# Tuning a helical minibinder against a YceI family protein

A proline at the end of a strand, flanked by isoleucines and a charged loop, marks this site on a YceI family protein from Flavobacteriaceae. A 67-residue minibinder was modelled against it. Nothing was tested at the bench, so all structures and effects on binding are predictions.

Target sequence: MKSLVYLQFIFVALVLYSSSYKSVKVNILKNSKIAIHGSSNVNKFICEYENVINLSNDIINYSLDDNQIKLKDTELLLNTKAFDCGNKGMNRDFKSLLNADKYENIKIQVLSIMPEKDCISITSNISISGHQKQYKFTVNASKNGSYKGSLDLNICDFDLKPPTKMLGLVKVDETITIEFDVYFEIEKI

Starting binder: MSFFEKTKKVIRYLVKNGDDSADKLFFALLANPGNKELREVLKEIKEKQKKKGGKEVVKLIEEALRS

Structure prediction before any mutation:
Amino acid sequence: MKSLVYLQFIFVALVLYSSSYKSVKVNILKNSKIAIHGSSNVNKFICEYENVINLSNDIINYSLDDNQIKLKDTELLLNTKAFDCGNKGMNRDFKSLLNADKYENIKIQVLSIMPEKDCISITSNISISGHQKQYKFTVNASKNGSYKGSLDLNICDFDLKPPTKMLGLVKVDETITIEFDVYFEIEKI
Amino acid sequence: MSFFEKTKKVIRYLVKNGDDSADKLFFALLANPGNKELREVLKEIKEKQKKKGGKEVVKLIEEALRS
């Protein structure tokens, strides 16, 4: 009966492991905003996200240590076809850049949340077009109860090529700025 | 120590003791660092701890509120 004793011991260890994580239900509210700011050598443009920001699971598992929240498997999903860049041509170019027919979502996995004296520090893995990179950035709680921040990223880090226009005379900058203003509700389970 | 740092000390103690009030205080710290609502959450946790006999937590909270 040594195997039965091992099974009981493994079960207790698994239960203790599970009890280190807590769960909340999170809803990201529809008034949340995400905008991507880009530029070329001749102009600037804005692509606004025009859909609900989904979570892969609205049940969020987290653990709290003495200075941060660590999250397990928490992903925000942005539909790659849901950006409006202000005209049909740019919308088509943006979907093509993201390979939106193959990759339905930009994925933002939130790894940790740390309060600082004057801001909140976020660590995330961002996946675009099958490539992933980790970013650390800051957000601030707004007076309206939202969380605001911005993040610069280089699209070449995701093997995306900046588009060119007019036989190469117009070149889009590889660095973009993501600005966001996120509202959410937390519900105890 | 600042109010922010004393509040983190309270959170650290609550986490070490497995007290789920740590989560409420941490979320309040994320939402409203250094404002009056955070102080009200600290006062609420203090009263709950008094009922439980949590003398050390009460002392730490009182130190934070005096900042």
């Amino acid at each position: 009966m040594k195997s039965l004793v091992y099974l009981q011991f493994i079960f207790v260890a698994l239960v203790l492991y599970s009890s280190s994580y807590k769960s909340v239900k999170v809803n990201i509210l529809k008034n949340s905003k995400i905008a991507i700011h880009g530029s070329s050598n001749v102009n600037k443009f804005i692509c606004e996200y025009e859909n609900v920001i989904n979570l892969s699971n609205d049940i969020i598992n987290y653990s709290l240590d003495d200075n941060q929240i660590k999250l397990k498997d928490t992903e925000l999903l942005l539909n790659t076809k849901a950006f409006d860049c202000g005209n049909k041509g740019m919308n088509r170019d943006f979907k093509s850049l993201l390979n939106a027919d193959k990759y339905e979502n930009i994925k933002i996995q939130v790894l940790s949340i740390m309060p600082e004296k004057d801001c909140i520090s976020i660590t995330s893995n961002i996946s675009i077009s099958g490539h992933q990179k980790q970013y650390k950035f800051t957000v601030n709680a707004s007076k309206n109860g939202s969380y605001k921040g911005s993040l610069d990223l280089n699209i070449c880090d995701f093997d995306l090529k900046p588009p060119t226009k007019m036989l190469g005379l117009v070149k889009v900058d590889e660095t973009i700025t993501i600005e966001f203003d996120v509202y959410f509700e937390i519900e105890k389970i | 120590m600042s109010f922010f740092e004393k509040t983190k000390k309270v959170i650290r103690y609550l986490v070490k003791n497995g007290d789920d009030s740590a989560d409420k205080l941490f979320f309040a710290l994320l939402a409203n660092p250094g404002n009056k609502e955070l102080r009200e959450v600290l006062k609420e946790i203090k009263e709950k701890q008094k009922k439980k006999g949590g003398k050390e937590v009460v002392k730490l909270i009182e130190e934070a509120l005096r900042s």

The binder's first helix presented Phe4, Arg12 and Val15. Its second set Phe26, Phe27, Leu29 and Leu30 against the hydrophobic surface around target Pro115 and Ile69, while Asp23 met target Lys22 and Tyr62. Each candidate was compared with the baseline, the best design up to that point. All replacements were in the binder.

## 1. Phe4Leu and Phe27Trp

This candidate ranked far lower than the starting design. Phe4, in the first helix, had rested on target Pro115, Glu116 and Lys117, and Phe27, in the second, on target Tyr62 and Ile69. No reliable complex emerged, leaving it unclear whether the smaller leucine or the bulkier tryptophan was responsible.

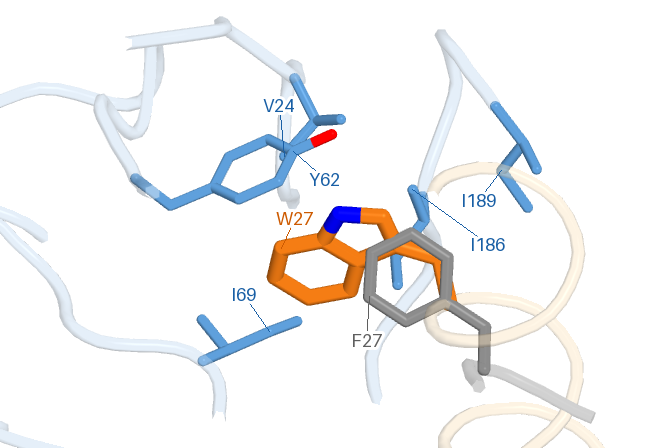
Phe27Trp near target Tyr62 and Ile69, with the old side chain in gray, the new one in orange and target residues in blue. Only one of the repeated predictions is pictured each time, with dashes for its possible hydrogen bonds; some don't hold up in repeat predictions, and the text doesn't count them.

## 2. Asp23Glu and Gly34Ser

The ranking was essentially unchanged, and the baseline stayed. The longer Glu23 kept the salt bridge to target Lys22 and the hydrogen bond to target Tyr62, but packed against neither. Loop position 34 made no lasting contact as glycine or serine. Elsewhere, the binder's Leu30 backbone gained a hydrogen bond to target Tyr147, and Phe4 left target Pro115.

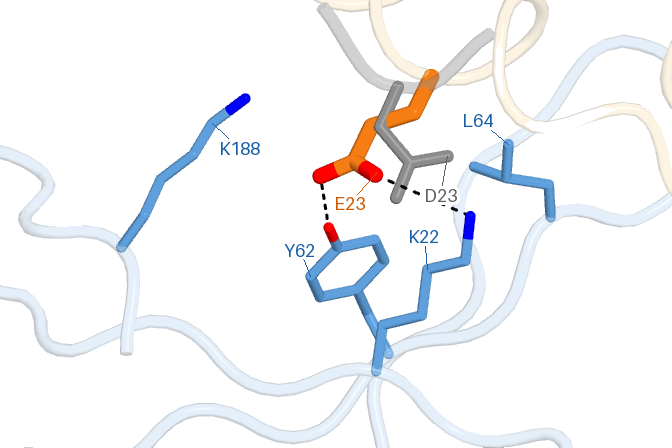
Asp23Glu beside target Lys22 and Tyr62.

## 3. Ala22Val and Leu29Asn

These second-helix replacements ranked far lower. Binder Ala22 had only grazed target Leu64, while Leu29 had covered target Pro115. The candidate could not be placed with confidence. A polar asparagine may suit the proline ring poorly, and β-branched valine is less comfortable in a helix than alanine.

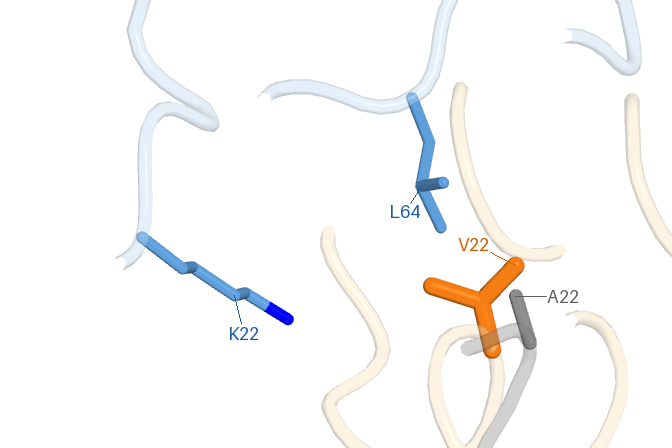
Ala22Val near target Lys22 and Leu64.

## 4. Lys8Gln and Ile11Asn

This first-helix pair ranked higher and became the baseline. Lys8 had merely brushed target Asn67 and Pro115, whereas Gln8 packed against Asn67 and hydrogen-bonded to the Pro115 backbone. Position 11 had no stable contact before or after. The glutamine's amide is a plausible source of the gain, though it was never tried alone.

The Leu30 backbone bond to target Tyr147 also appeared, and binder Asn32 reached target Ala141. Phe4 lost its contact with target Pro115, and Phe27 with target Ile69.

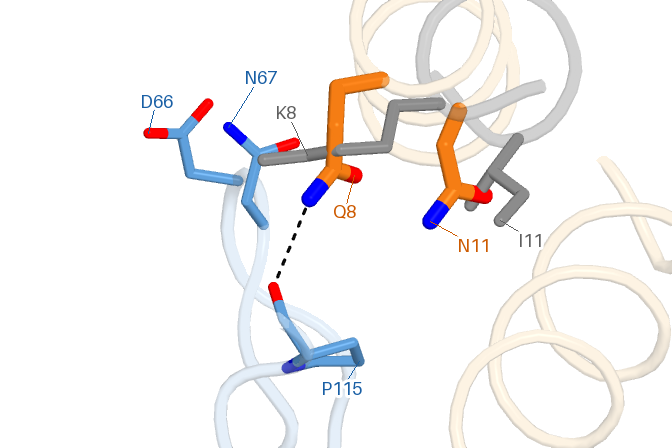
Lys8Gln and Ile11Asn beside target Asp66, Asn67 and Pro115.

## 5. Asp23Glu and Asn32Gly

Together these ranked far below the new baseline. Glu23 kept its bonds to target Lys22 and Tyr62 and added a salt bridge to target Lys188, but stopped packing on Lys22. Gly32, in a loop, gave up target Ala141. Binder Phe27 and Pro33 picked up target Ile69 and Lys117 respectively, while Val15 left target Asp65. These shifts did not explain so large a drop, especially as Asp23Glu had been tolerated in candidate 2.

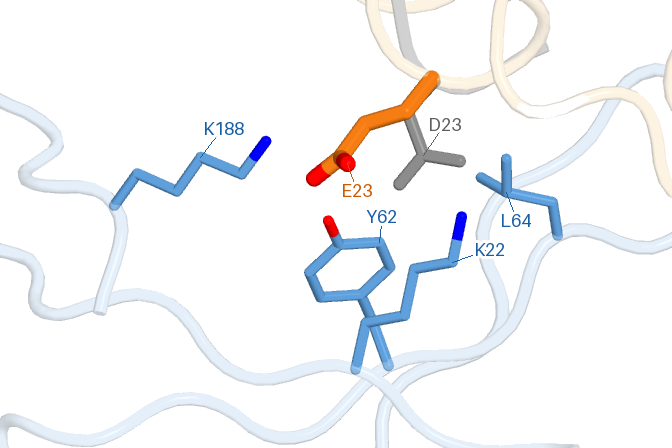
Asp23Glu among target Lys22, Tyr62 and Lys188.

## 6. Phe26Met and Asn32Gly

The candidate ranked higher, and both replacements were carried forward. In the second helix, Met26 met the same target residues as the phenylalanine had: Leu64, Asn67, Gln68, Ile69 and Pro115. Gly32 only skimmed target Ala141. Binder Val15 gained target Asp66 and Phe27 regained target Ile69, while Gln8 stopped packing on target Asn67.

Flexible methionine may fit this hollow better than a rigid ring. Gly32 also appeared in the previous candidate, which points toward Met26 without isolating it.

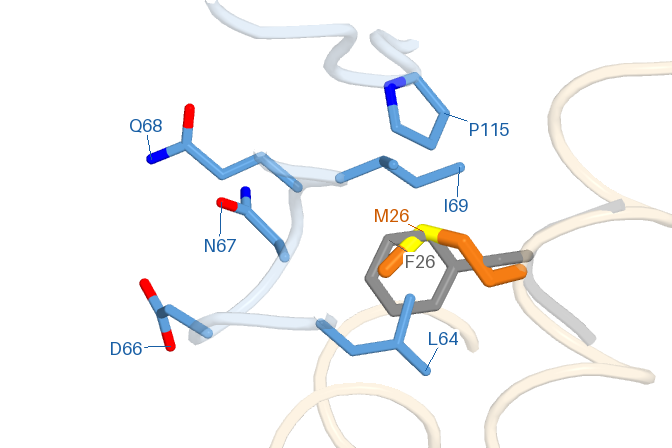
Phe26Met among target Leu64, Asn67, Gln68, Ile69 and Pro115.

## 7. Phe4Lys and Met26Ile

A far lower ranking followed these replacements. Phe4 had lain against target Glu116 and Lys117, but Lys4 hardly reached Lys117, whose like charge may have repelled it. The shorter, branched Ile26 lost target Asn67, although binder Gln8 resumed packing there.

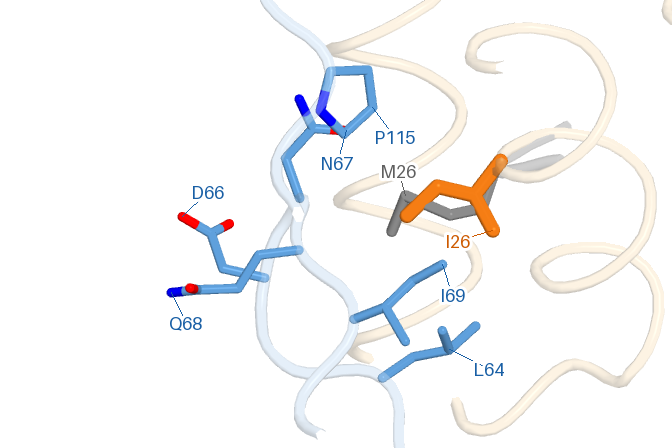
Met26Ile near target Leu64, Asn67, Ile69 and Pro115.

## 8. Phe4Leu and Leu29His

This candidate also ranked far lower. Leu4 held target Lys117 but not Glu116, and His29 stayed on target Pro115 with a more polar side chain. Binder Val15 left target Asp66, and a new salt bridge from binder Asp20 to target Lys22 evidently did not compensate. Poorer nonpolar cover around the proline and its loop was a possible cause.

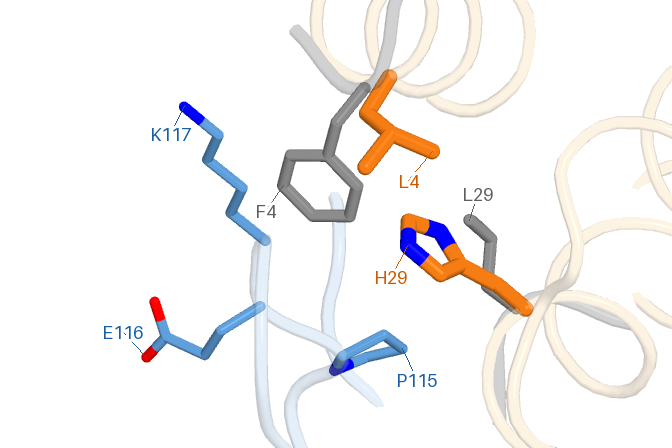
Phe4Leu and Leu29His beside target Pro115, Glu116 and Lys117.

## 9. Arg12His and Met26Ile

The pair ranked well below the baseline, a large drop. Arg12 had stretched from the first helix along target Asp66 and Asn67, and His12 exchanged that packing for a hydrogen bond to Asp66. Ile26 kept all of methionine's partners this time. Binder Gln8 and Asn11 gained contacts with target Asn67, but Gln8 lost its bond to the Pro115 backbone and Val15 left target Asp65. Either arginine's lost reach and charge or isoleucine's shape could have mattered.

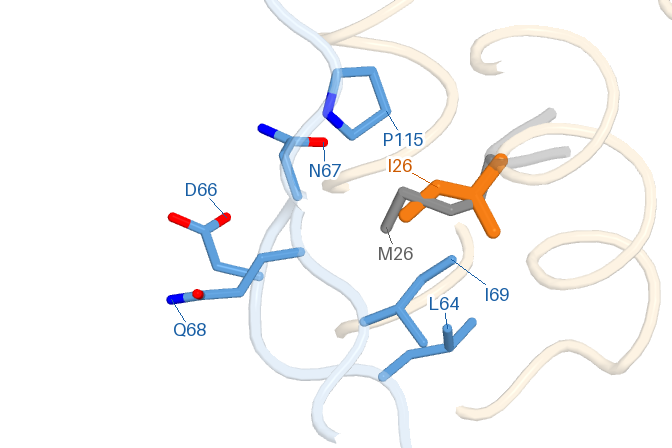
Met26Ile amid target Leu64, Asn67, Gln68, Ile69 and Pro115.

## 10. Phe4Leu and Arg12Met

Here too the candidate ranked far lower. Leu4 again missed target Glu116. Met12 preserved the packing on target Asp66 and Asn67, but offered no positive charge near the aspartate. The small contact change alone did not account for the fall.

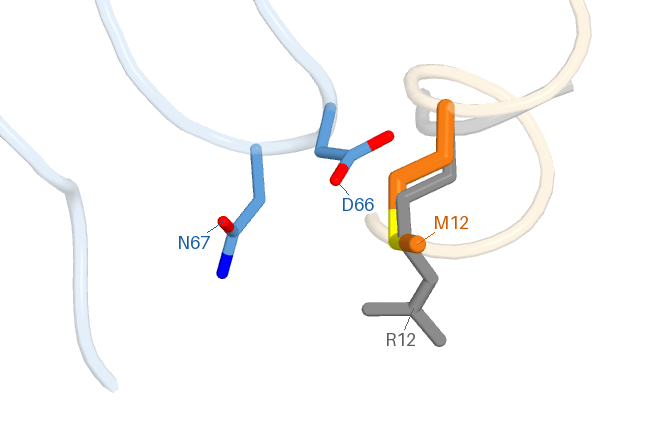
Arg12Met beside target Asp66 and Asn67.

## 11. Phe4Gln and Leu29Val

These replacements put the design far lower in the ranking. Gln4 lost target Glu116 and scarcely met Lys117. The shorter Val29 still touched target Pro115, but binder Gln8 lost its hydrogen bond to that residue's backbone. Phenylalanine's broad ring probably covered the loop better than any substitute tried, though each came with a second replacement.

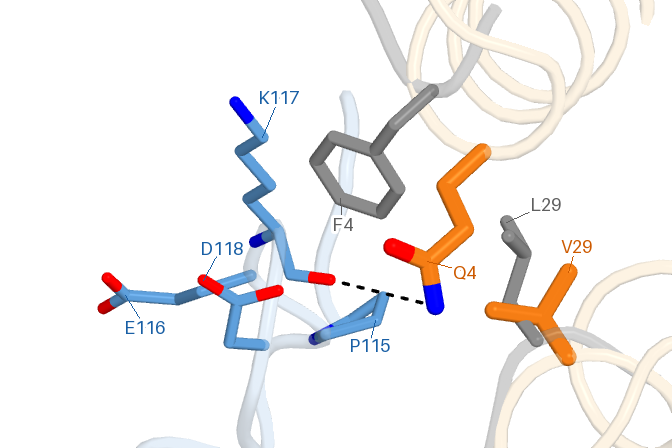
Phe4Gln and Leu29Val near target Pro115, Glu116 and Lys117.

## 12. Val15Ala and Leu30Asp

This combination ranked far lower. Val15, in the first helix, had contacted target Leu64, Asp65 and Asp66. Leu30, in the second, had nestled among target Ile69, Ile113, Pro115 and Ile120. No dependable binding mode was found. Burying a carboxylate in that greasy pocket would be costly, and alanine would cover less surface than valine.

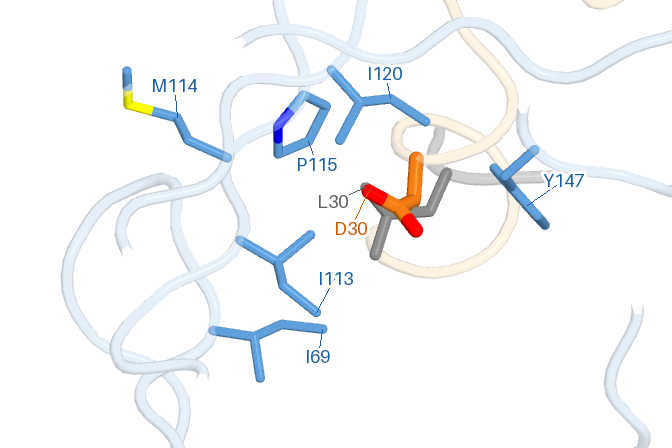
Leu30Asp, superimposed on the baseline's pose, among target Ile69, Ile113, Pro115 and Ile120.

## 13. Asp23Leu and Leu30Ala

The result ranked far beneath the baseline, and its position on the target was uncertain. Leucine could not make Asp23's polar bonds to target Lys22 and Tyr62, and alanine would leave much of the Leu30 pocket empty. Either loss might have sufficed.

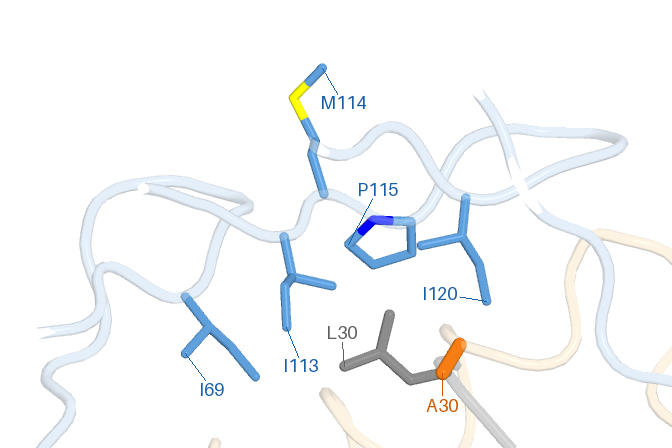
Leu30Ala, overlaid on the baseline's pose, near target Ile69, Ile113, Pro115 and Ile120.

## 14. Asn11Ser and Leu30Phe

This candidate ranked lower, though less steeply. Asn11 had lightly touched target Asp66 and Asn67, and Ser11 made no persistent contact. Phe30 kept leucine's partners and the backbone bond to target Tyr147, and added target Met114, while binder Val15 lost target Asp66. The pocket appeared to admit a larger hydrophobe, but the extra contact brought no net benefit.

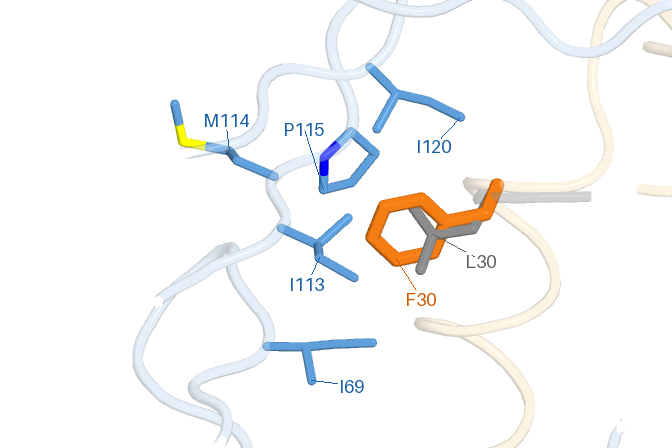
Leu30Phe among target Ile69, Ile113, Met114, Pro115 and Ile120.

## 15. Ala22Ile and Asp23Trp

These neighbouring replacements ranked far lower, and no convincing complex formed. Tryptophan removed the charge that had paired with target Lys22, and isoleucine added branched bulk where alanine had grazed target Leu64. Both may have crowded the interface.

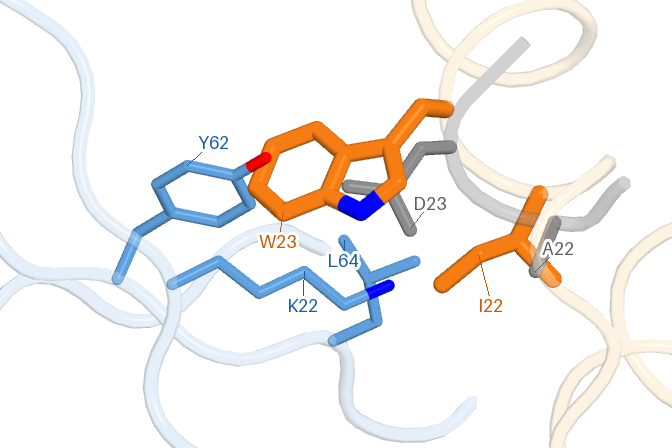
Ala22Ile and Asp23Trp, placed on the baseline's pose, near target Lys22, Tyr62 and Leu64.

## What this target wants from a binder

The best design was candidate 6, carrying Lys8Gln, Ile11Asn, Phe26Met and Asn32Gly. It ranked far higher than the start, with a confidently predicted interface.

Final binder: MSFFEKTQKVNRYLVKNGDDSADKLMFALLAGPGNKELREVLKEIKEKQKKKGGKEVVKLIEEALRS

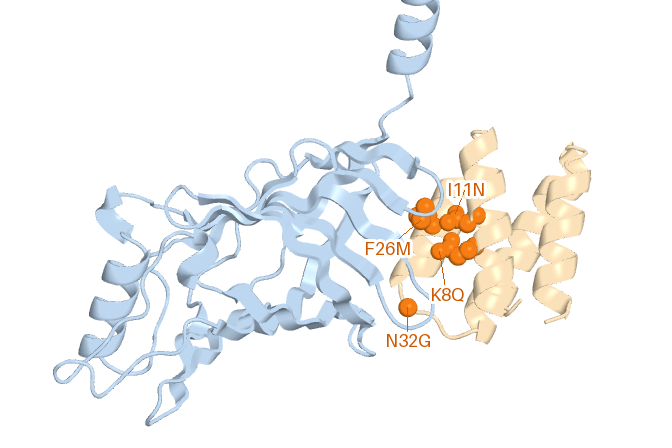
The final complex, with the target in pale blue, the binder in pale orange and side chains that differ from the start as orange spheres.

The predictions favored a hydrophobic second helix. Met26 lay between target Leu64, Ile69 and Pro115, Phe27 met Tyr62 and Ile69, Leu29 covered Pro115, and Leu30 filled the pocket by Ile113 and Ile120. At the edge, they favored an acid at binder position 23, preferably aspartate, for target Lys22 and Tyr62.

On the first helix, they favored aromatic Phe4 against the target's Glu116–Lys117 loop, a hydrogen-bonding Gln8 at the Pro115 backbone, a long, positive Arg12 by Asp66, and nonpolar Val15 on Leu64.

The predictions disfavored designs with polar or shortened side chains at binder positions 29 and 30, β-branching at 22 or 26, no acid at 23, or substitutes for Phe4 or Arg12. Because replacements always came in pairs, these single-position preferences remain inferences.